The target is a thiol peroxidase from Mycoplasmatota: MKKLLFGEREVTSNGDEVKLGTVINLRGVKAGTFDESKPVLKNDYTVFTTLPSIDTRVCDLQILRLAEISKEYAEFNYVSFSLDLPTALASYLTEHQVGEIQMFSDYLDKKVSKETNLLVNELQLMNRSVFILDKDNKVVYKQINKQIRENIDFERLVEAMEKISK

The starting nanobody, numbered sequentially along its chain: DVQLVESGGGLVQAGGSLRLSCAASGFTISDYRNYWGRQAPGKGREWVSGIIAGGSFTAYASSVKGRFTISRDNAKNTLYLQMNNLKPEDTALYYCARAVRIGRRGEFYWGQGTQVTVSS

Co-folded model of the target and the binder:
Amino acid sequence: MKKLLFGEREVTSNGDEVKLGTVINLRGVKAGTFDESKPVLKNDYTVFTTLPSIDTRVCDLQILRLAEISKEYAEFNYVSFSLDLPTALASYLTEHQVGEIQMFSDYLDKKVSKETNLLVNELQLMNRSVFILDKDNKVVYKQINKQIRENIDFERLVEAMEKISK
Amino acid sequence: DVQLVESGGGLVQAGGSLRLSCAASGFTISDYRNYWGRQAPGKGREWVSGIIAGGSFTAYASSVKGRFTISRDNAKNTLYLQMNNLKPEDTALYYCARAVRIGRRGEFYWGQGTQVTVSS
Repeated sequence: MKKLLFGEREVTSNGDEVKLGTVINLRGVKAGTFDESKPVLKNDYTVFTTLPSIDTRVCDLQILRLAEISKEYAEFNYVSFSLDLPTALASYLTEHQVGEIQMFSDYLDKKVSKETNLLVNELQLMNRSVFILDKDNKVVYKQINKQIRENIDFERLVEAMEKISK
Repeated sequence: DVQLVESGGGLVQAGGSLRLSCAASGFTISDYRNYWGRQAPGKGREWVSGIIAGGSFTAYASSVKGRFTISRDNAKNTLYLQMNNLKPEDTALYYCARAVRIGRRGEFYWGQGTQVTVSS
């Protein structure tokens, strides 16, 4: 189990950080549905992001900035996972423009959360992260927060995306 | 015709500064994602800094963060790169680019470049 921070609170993930080259099986319940499905991956590379709860300011800013990036870097797929109910995600989509991001809930069995070691044991929420996956869903870039409440470093993400899209 | 013309390169001592300019014609520079790239001798092209169309977000390669500043002057239709505290490893041909989002593929337009040489 990996030690994390939620503000000043010490919490733990369900395992060690996934390594580069790990294959991630993306499946969950798409916003506004009740059945498991896979994201539509039209492009060779995928930006895969996770967040604790869409209803918080930090998560909202994360999705809005990524939505902005998704319009500028349309050569990537964009997928978001959280443990929000699919209905909460659907409500978010009616109020916000999320660009090219496909939003999924891991609420049914937390399988993606557990397999990626992004489940925060004490909170039963996903840690904050962003990955780039290749065409075989292998991790080629990772940014996994130690402080869950900290923003994603989008400059480092864009730098990685620019290196890949070349 | 879309055209990008870089200027402002030259020879500078380590620790010095230069400001590069990229004059755009044939399009409105603020309507597109723009960036600076560079190519050192014997190496591939390296992304240096970018600015998205709306201008609300700028990003820098970790190798130049804190030393370089990207900006635009929309009235002059010109992109800038202010380079401070230059190092010999910054020696490269610097070029500006316009990226165009077209569905899932981008189109890129590149300038000819301006040479920056940093002596130790």

All structures and binding effects described here are predicted by computation, and none has been measured.

Q: What does G54Y, in the nanobody's CDR2, do to binding?

A: Computed binding goes down sharply against the parent, meaning the best design so far, here the starting sequence. Gly54 makes no lasting contact with the target, yet with tyrosine there the nanobody has no reliable binding position. Lost contacts at this site cannot explain that, though the loop may need glycine's small size or backbone freedom.

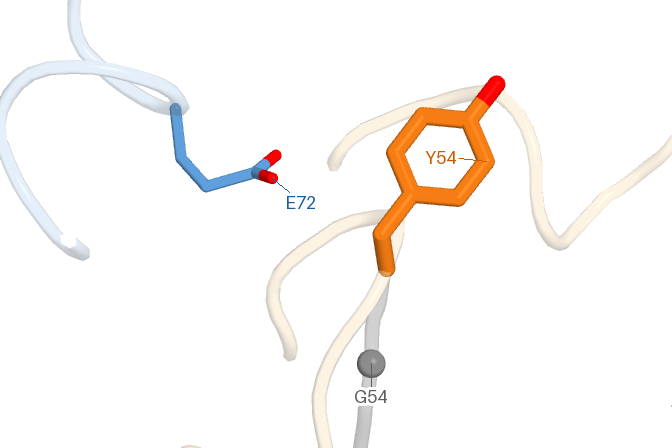
G54Y near target Glu72, with the old residue in gray, the new side chain in orange and the target in blue. These views use one predicted model apiece and draw its polar contacts as dashes; the text counts only contacts that most of the models share.

Q: How does R104T fare in CDR3?

A: Computed binding stays about level, so the parent is kept. Arg104 hydrogen-bonds to the backbone of target Lys42 and rests against Asn43, whereas threonine only grazes target Glu75. The backbone hydrogen bond from binder Ala53 to target Glu72 also disappears. Apparently none of these contacts is essential.

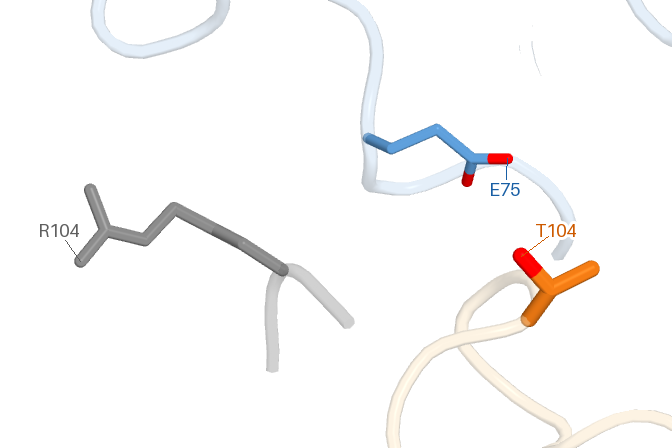
R104T beside target Glu75, with the old binder superimposed on the new pose.

Q: What happens with R101W, in the same loop?

A: Computed binding goes far down. Arg101 hydrogen-bonds to the backbone of target Lys71 and lies along Lys71 and Glu72 at the end of a helix. The tryptophan variant cannot be placed with any certainty, perhaps because its rigid rings do not fit where a flexible chain does.

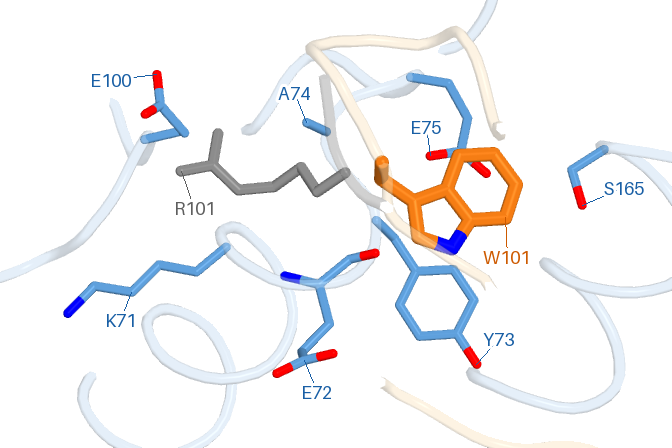
R101W overlaid on the parent's pose, with target residues including Lys71, Glu72 and Ala74.

Q: What is the effect of A53H in CDR2?

A: It sends computed binding steeply down. Ala53 hydrogen-bonds to target Glu72 through its backbone. Histidine could in principle make the same bond, so the variant's lack of a convincing fit suggests that the larger side chain is the problem.

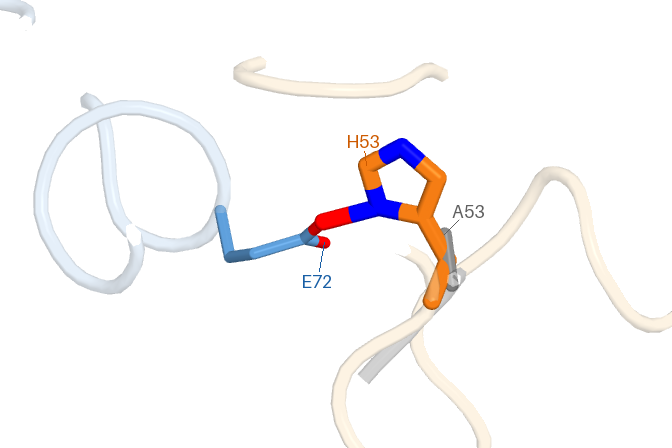
A53H next to target Glu72.

Q: How does tyrosine do at CDR3 position 101, as R101Y?

A: Computed binding goes down heavily. No dependable arrangement replaces the contacts of Arg101 with target Lys71 and Glu72. Together with the tryptophan trial, this suggests that the site accommodates large aromatic rings poorly.

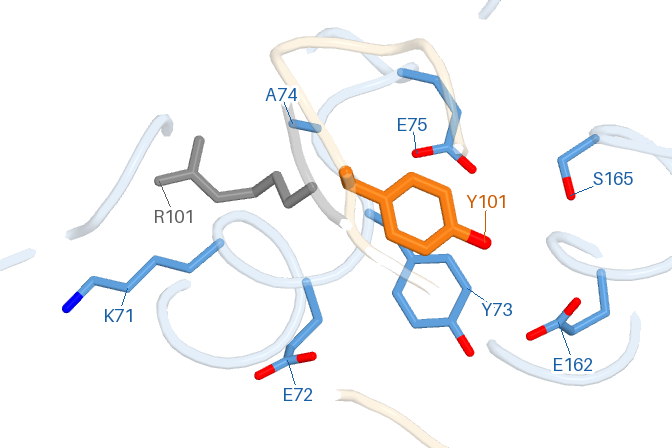
R101Y superimposed on the parent's pose, near the target stretch from Lys71 to Glu75.

Q: What comes of A59D, at the end of CDR2?

A: Computed binding goes down a long way. Ala59 sits against target Glu155 and Val158, while the aspartate variant has no settled position. A carboxylate here would probably be repelled by the glutamate and lose access to water beside the nonpolar valine.

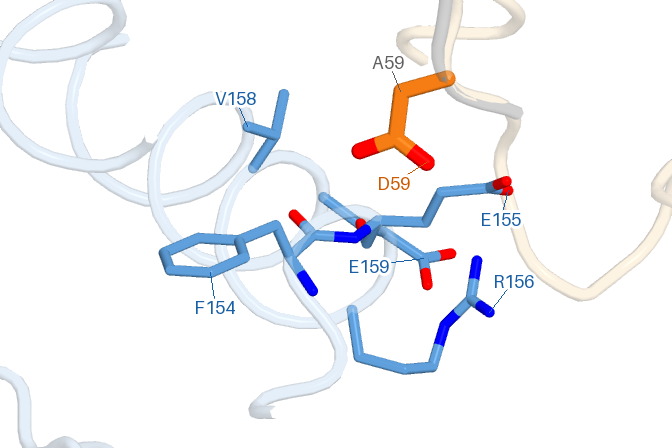
A59D laid over the parent's pose, with target residues including Glu155, Val158 and Glu159.

Q: What if R33Y in CDR1 is combined with T58R in CDR2?

A: The pair takes computed binding sharply down. Arg33 forms a salt bridge with target Glu162, lies against Glu72 and Tyr73, and hydrogen-bonds to Tyr73 and the Glu72 backbone. Binder Thr58 merely brushes target Glu155. The variant yields no trustworthy complex, and this trial alone cannot divide the blame between the changes.

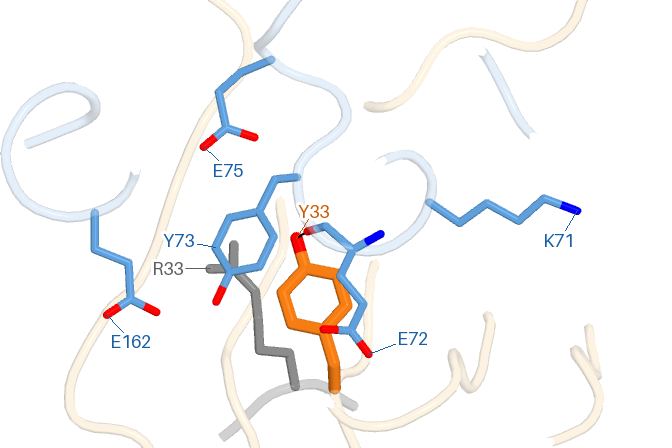
R33Y with target Lys71, Glu72, Tyr73, Glu75 and Glu162.

Q: How does a positive charge behave in CDR2, with A59K?

A: Computed binding goes down by a wide margin. Lysine might seem a natural partner for target Glu155, but the fit of Ala59 against Glu155 and Val158 gives way to an uncertain placement. Since both charges fare badly, the site probably favors a small, uncharged side chain.

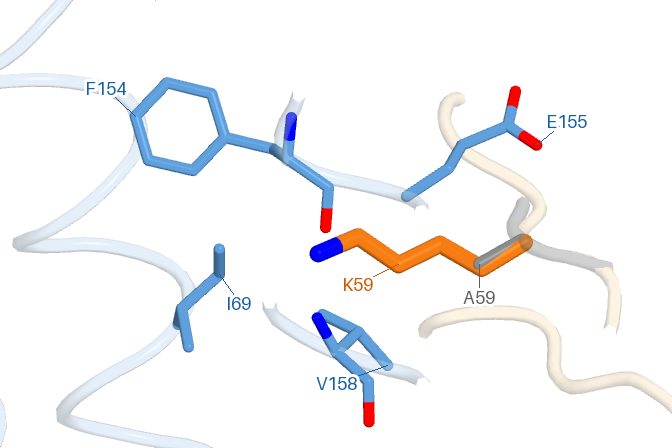
A59K overlaid on the parent's pose, with target Ile69, Phe154, Glu155 and Val158.

Q: What does R33Y do by itself?

A: Computed binding again goes far down, with no well-defined complex. This CDR1 change is therefore enough for a large loss, while the effect of T58R remains unknown. Tyrosine can hydrogen-bond, but it lacks the positive charge that pairs Arg33 with target Glu162, which may be why it is a poor substitute.

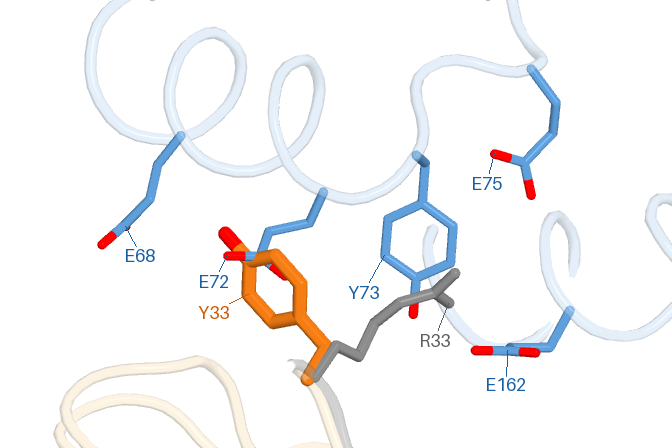
R33Y on the parent's pose, with target Glu68, Glu72, Tyr73, Glu75 and Glu162.

Q: What follows from R101K in CDR3?

A: Computed binding is essentially unchanged, and the parent stays. Lysine keeps the charge but holds none of arginine's contacts with target Lys71 and Glu72, and binder Ile52 loses touch with target Glu68. Those contacts seem dispensable, so the aromatic changes at 101 more likely suffer from what they add than from what they remove.

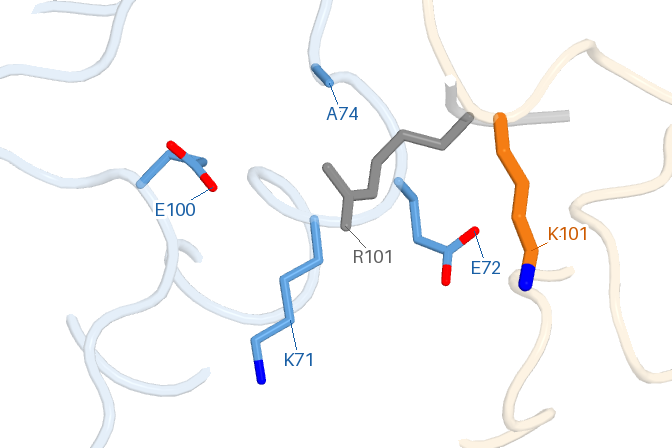
R101K with target Lys71, Glu72, Ala74 and Glu100.

Q: How does the nanobody respond to R104W in CDR3?

A: Its computed binding goes down steeply. Arg104 reaches the target loop at Lys42 and Asn43, whereas the tryptophan variant has no clear binding position. Threonine is tolerated here, so the bulky, largely nonpolar ring system is a likelier cause than the missing arginine.

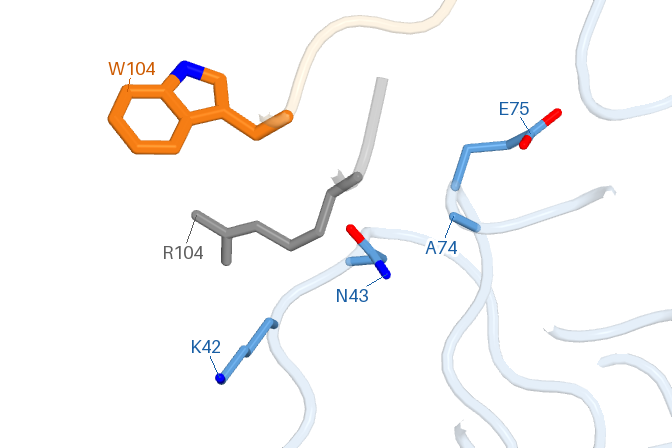
R104W superimposed on the parent's pose, with target Lys42, Asn43, Ala74 and Glu75.

Q: What about I52P in CDR2 together with R101N in CDR3?

A: Computed binding goes down greatly. In the parent, Ile52 leans on target Glu68 and Glu72, and Arg101 meets target Lys71 and Glu72. The variant cannot be reliably positioned. Proline shortens the side chain's reach and removes a backbone hydrogen-bond donor, which could disturb CDR2, but the trial isolates neither change.

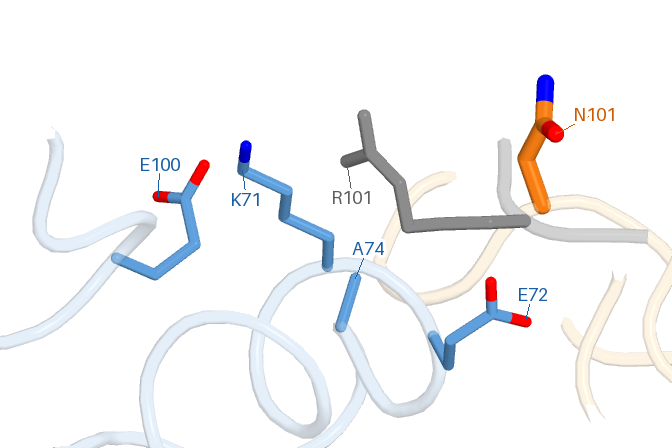
R101N laid over the parent's pose, with target Lys71, Glu72, Ala74 and Glu100.

Q: Where does G103R, in CDR3, leave the design?

A: Computed binding holds roughly steady, and the change is not carried forward. Gly103 skims target Ala74, and arginine makes only glancing contact with target Glu75. The site appears to have room for a long side chain, but no stable salt bridge results.

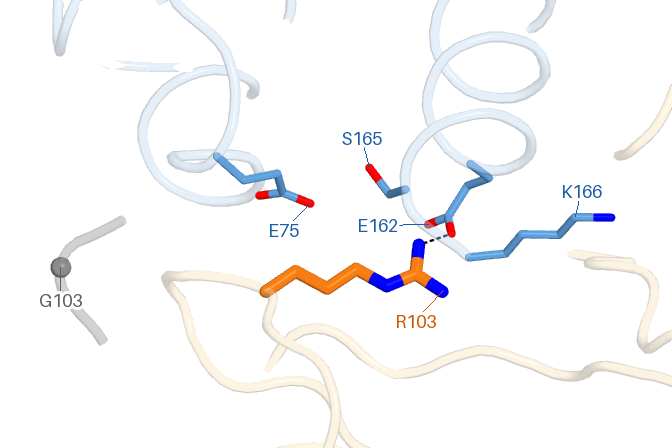
G103R with target Glu75, Glu162, Ser165 and Lys166, the old binder overlaid on the new pose.

Q: What does I52F do in CDR2?

A: Computed binding goes up, and this variant becomes the parent. Isoleucine touches target Glu68 and Glu72, and phenylalanine keeps these contacts while extending to Ile69 and Tyr73. The broad ring plausibly helps by covering more nonpolar surface along the helix. Elsewhere, binder Arg104 gains a salt bridge to target Asp44, and binder Phe57 loses contact with target Val158.

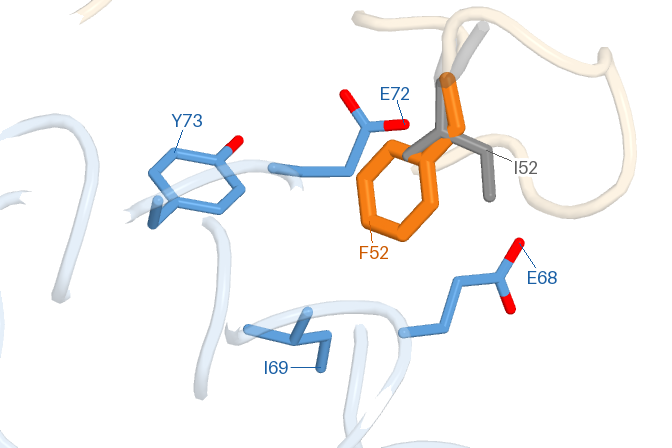
I52F with target Glu68, Ile69, Glu72 and Tyr73.

Q: With Phe52 in place, how does R33M fare in CDR1?

A: Computed binding goes sharply down, so arginine stays. In this parent, Arg33 bonds to the backbone of target Glu72, rests on Glu72 and Tyr73, and pairs with Glu162. Methionine is also long and flexible, yet gives no credible complex. Along with the tyrosine result, this points to a need for arginine's charge and hydrogen-bond donors.

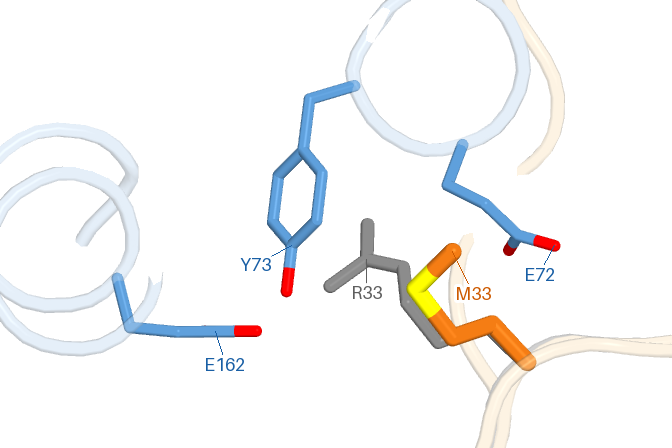
R33M on the parent's pose, with target Glu72, Tyr73 and Glu162.

Q: What is the result of G106T in CDR3?

A: It moves computed binding up, and Thr106 joins Phe52 in the parent. Glycine has no persistent target contact, while threonine hydrogen-bonds to target Glu75, a carboxylate well suited to a hydroxyl partner. Binder Arg33 also gains a salt bridge with target Glu72, although the one between binder Arg104 and target Asp44 is lost. The new bonds, and possibly a less floppy loop, could account for the gain.

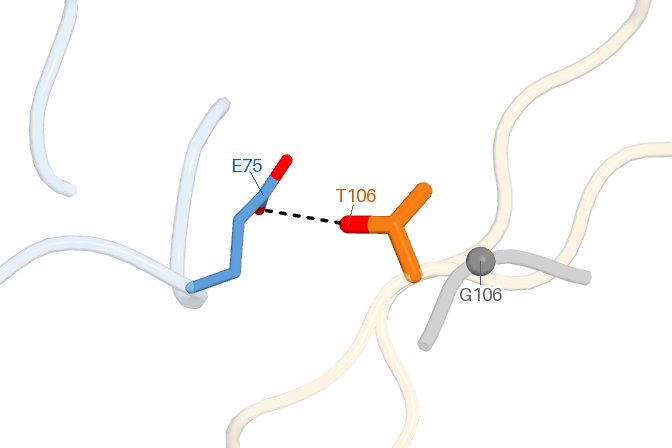
G106T beside target Glu75.

Q: What happens when CDR2 takes F57D?

A: Computed binding goes down a long way, and the parent is retained. The Phe57 ring lies against target Arg65, Phe154 and Glu155, while the aspartate variant's placement is unresolved. Any attraction to target Arg65 is probably outweighed by the loss of aromatic packing and by repulsion from Glu155.

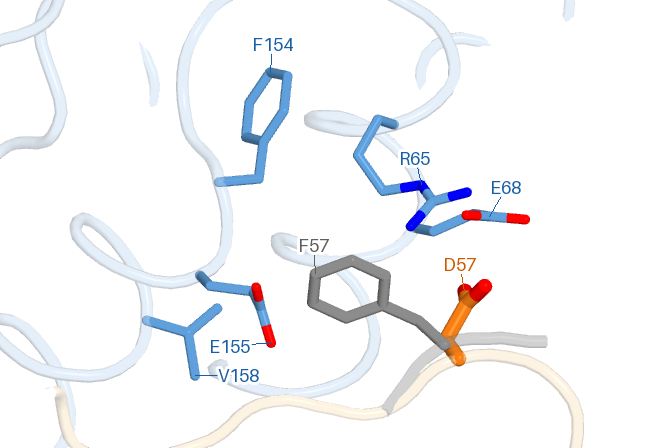
F57D overlaid on the parent's pose, with target Arg65, Glu68, Phe154, Glu155 and Val158.

Q: How do R101N and F108A, both in CDR3, do together?

A: Computed binding goes up, and both changes are kept. Asn101 hydrogen-bonds to the backbone of target Lys71 and touches Ala74, just as arginine does in this parent, so a short neutral amide can fill that role. Binder Phe108 only brushes target Ser165, and alanine makes no lasting contact. Binder Arg104 loses its hydrogen bond to the backbone of target Lys42. These contacts do not explain the gain, and neither change can be credited alone.

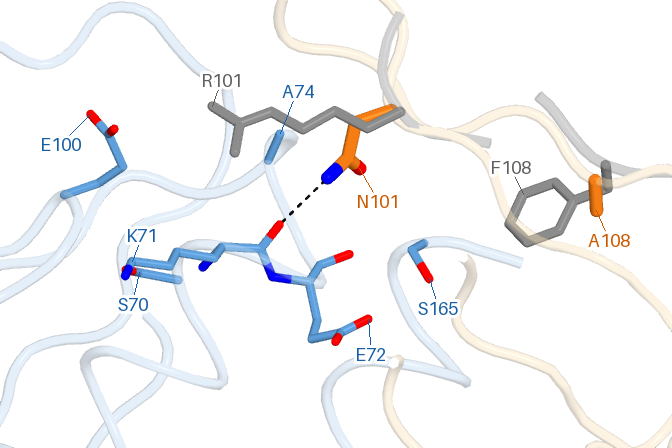
R101N and F108A with target residues including Lys71, Ala74 and Ser165.

The best design overall carries I52F, R101N, G106T and F108A, and its computed binding is far above that of the start: DVQLVESGGGLVQAGGSLRLSCAASGFTISDYRNYWGRQAPGKGREWVSGIFAGGSFTAYASSVKGRFTISRDNAKNTLYLQMNNLKPEDTALYYCARAVNIGRRTEAYWGQGTQVTVSS

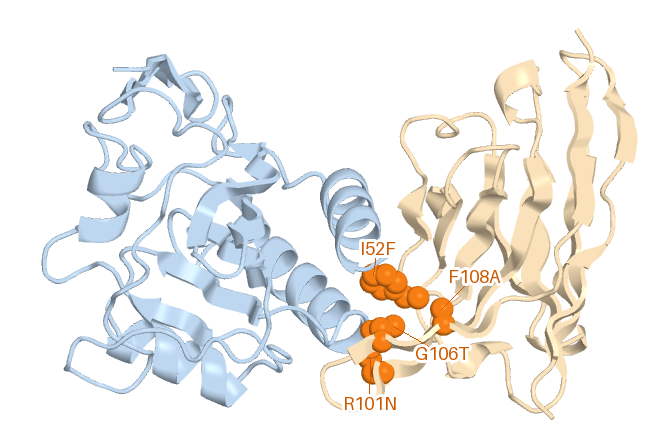
The whole final complex, with the target in pale blue, the binder in pale orange and the side chains that differ from the start as orange spheres.

The predictions favor a binder that spans two glutamate-rich stretches of the target, Arg65 to Glu75 and Phe154 to Glu162. Binder Arg33 links them through salt bridges to target Glu72 and Glu162, and neither tyrosine nor methionine replaces it. Aromatic rings suit binder positions 52 and 57, the first covering target Ile69 and Tyr73 and the second meeting target Arg65 and Phe154. The nanobody framework adds Trp47 against target Val158, Glu159 and Glu162, hydrogen bonds from its own Tyr60 and Ser62, and a salt bridge from its Lys65 to target Glu155, though no trial tests these positions.

In CDR3, the predictions favor polar side chains: threonine at 106 to bond with target Glu75, and a hydrogen-bond donor at 101, which need not be charged, facing the backbone of target Lys71. Binder positions 103 and 104 allow some variation, and the best design does without a ring at 108. For predicted binding, the changes to avoid are large aromatics at 101 or 104, aspartate in place of Phe57, rings in place of the small Ala53 and Gly54, and a charge of either sign at Ala59.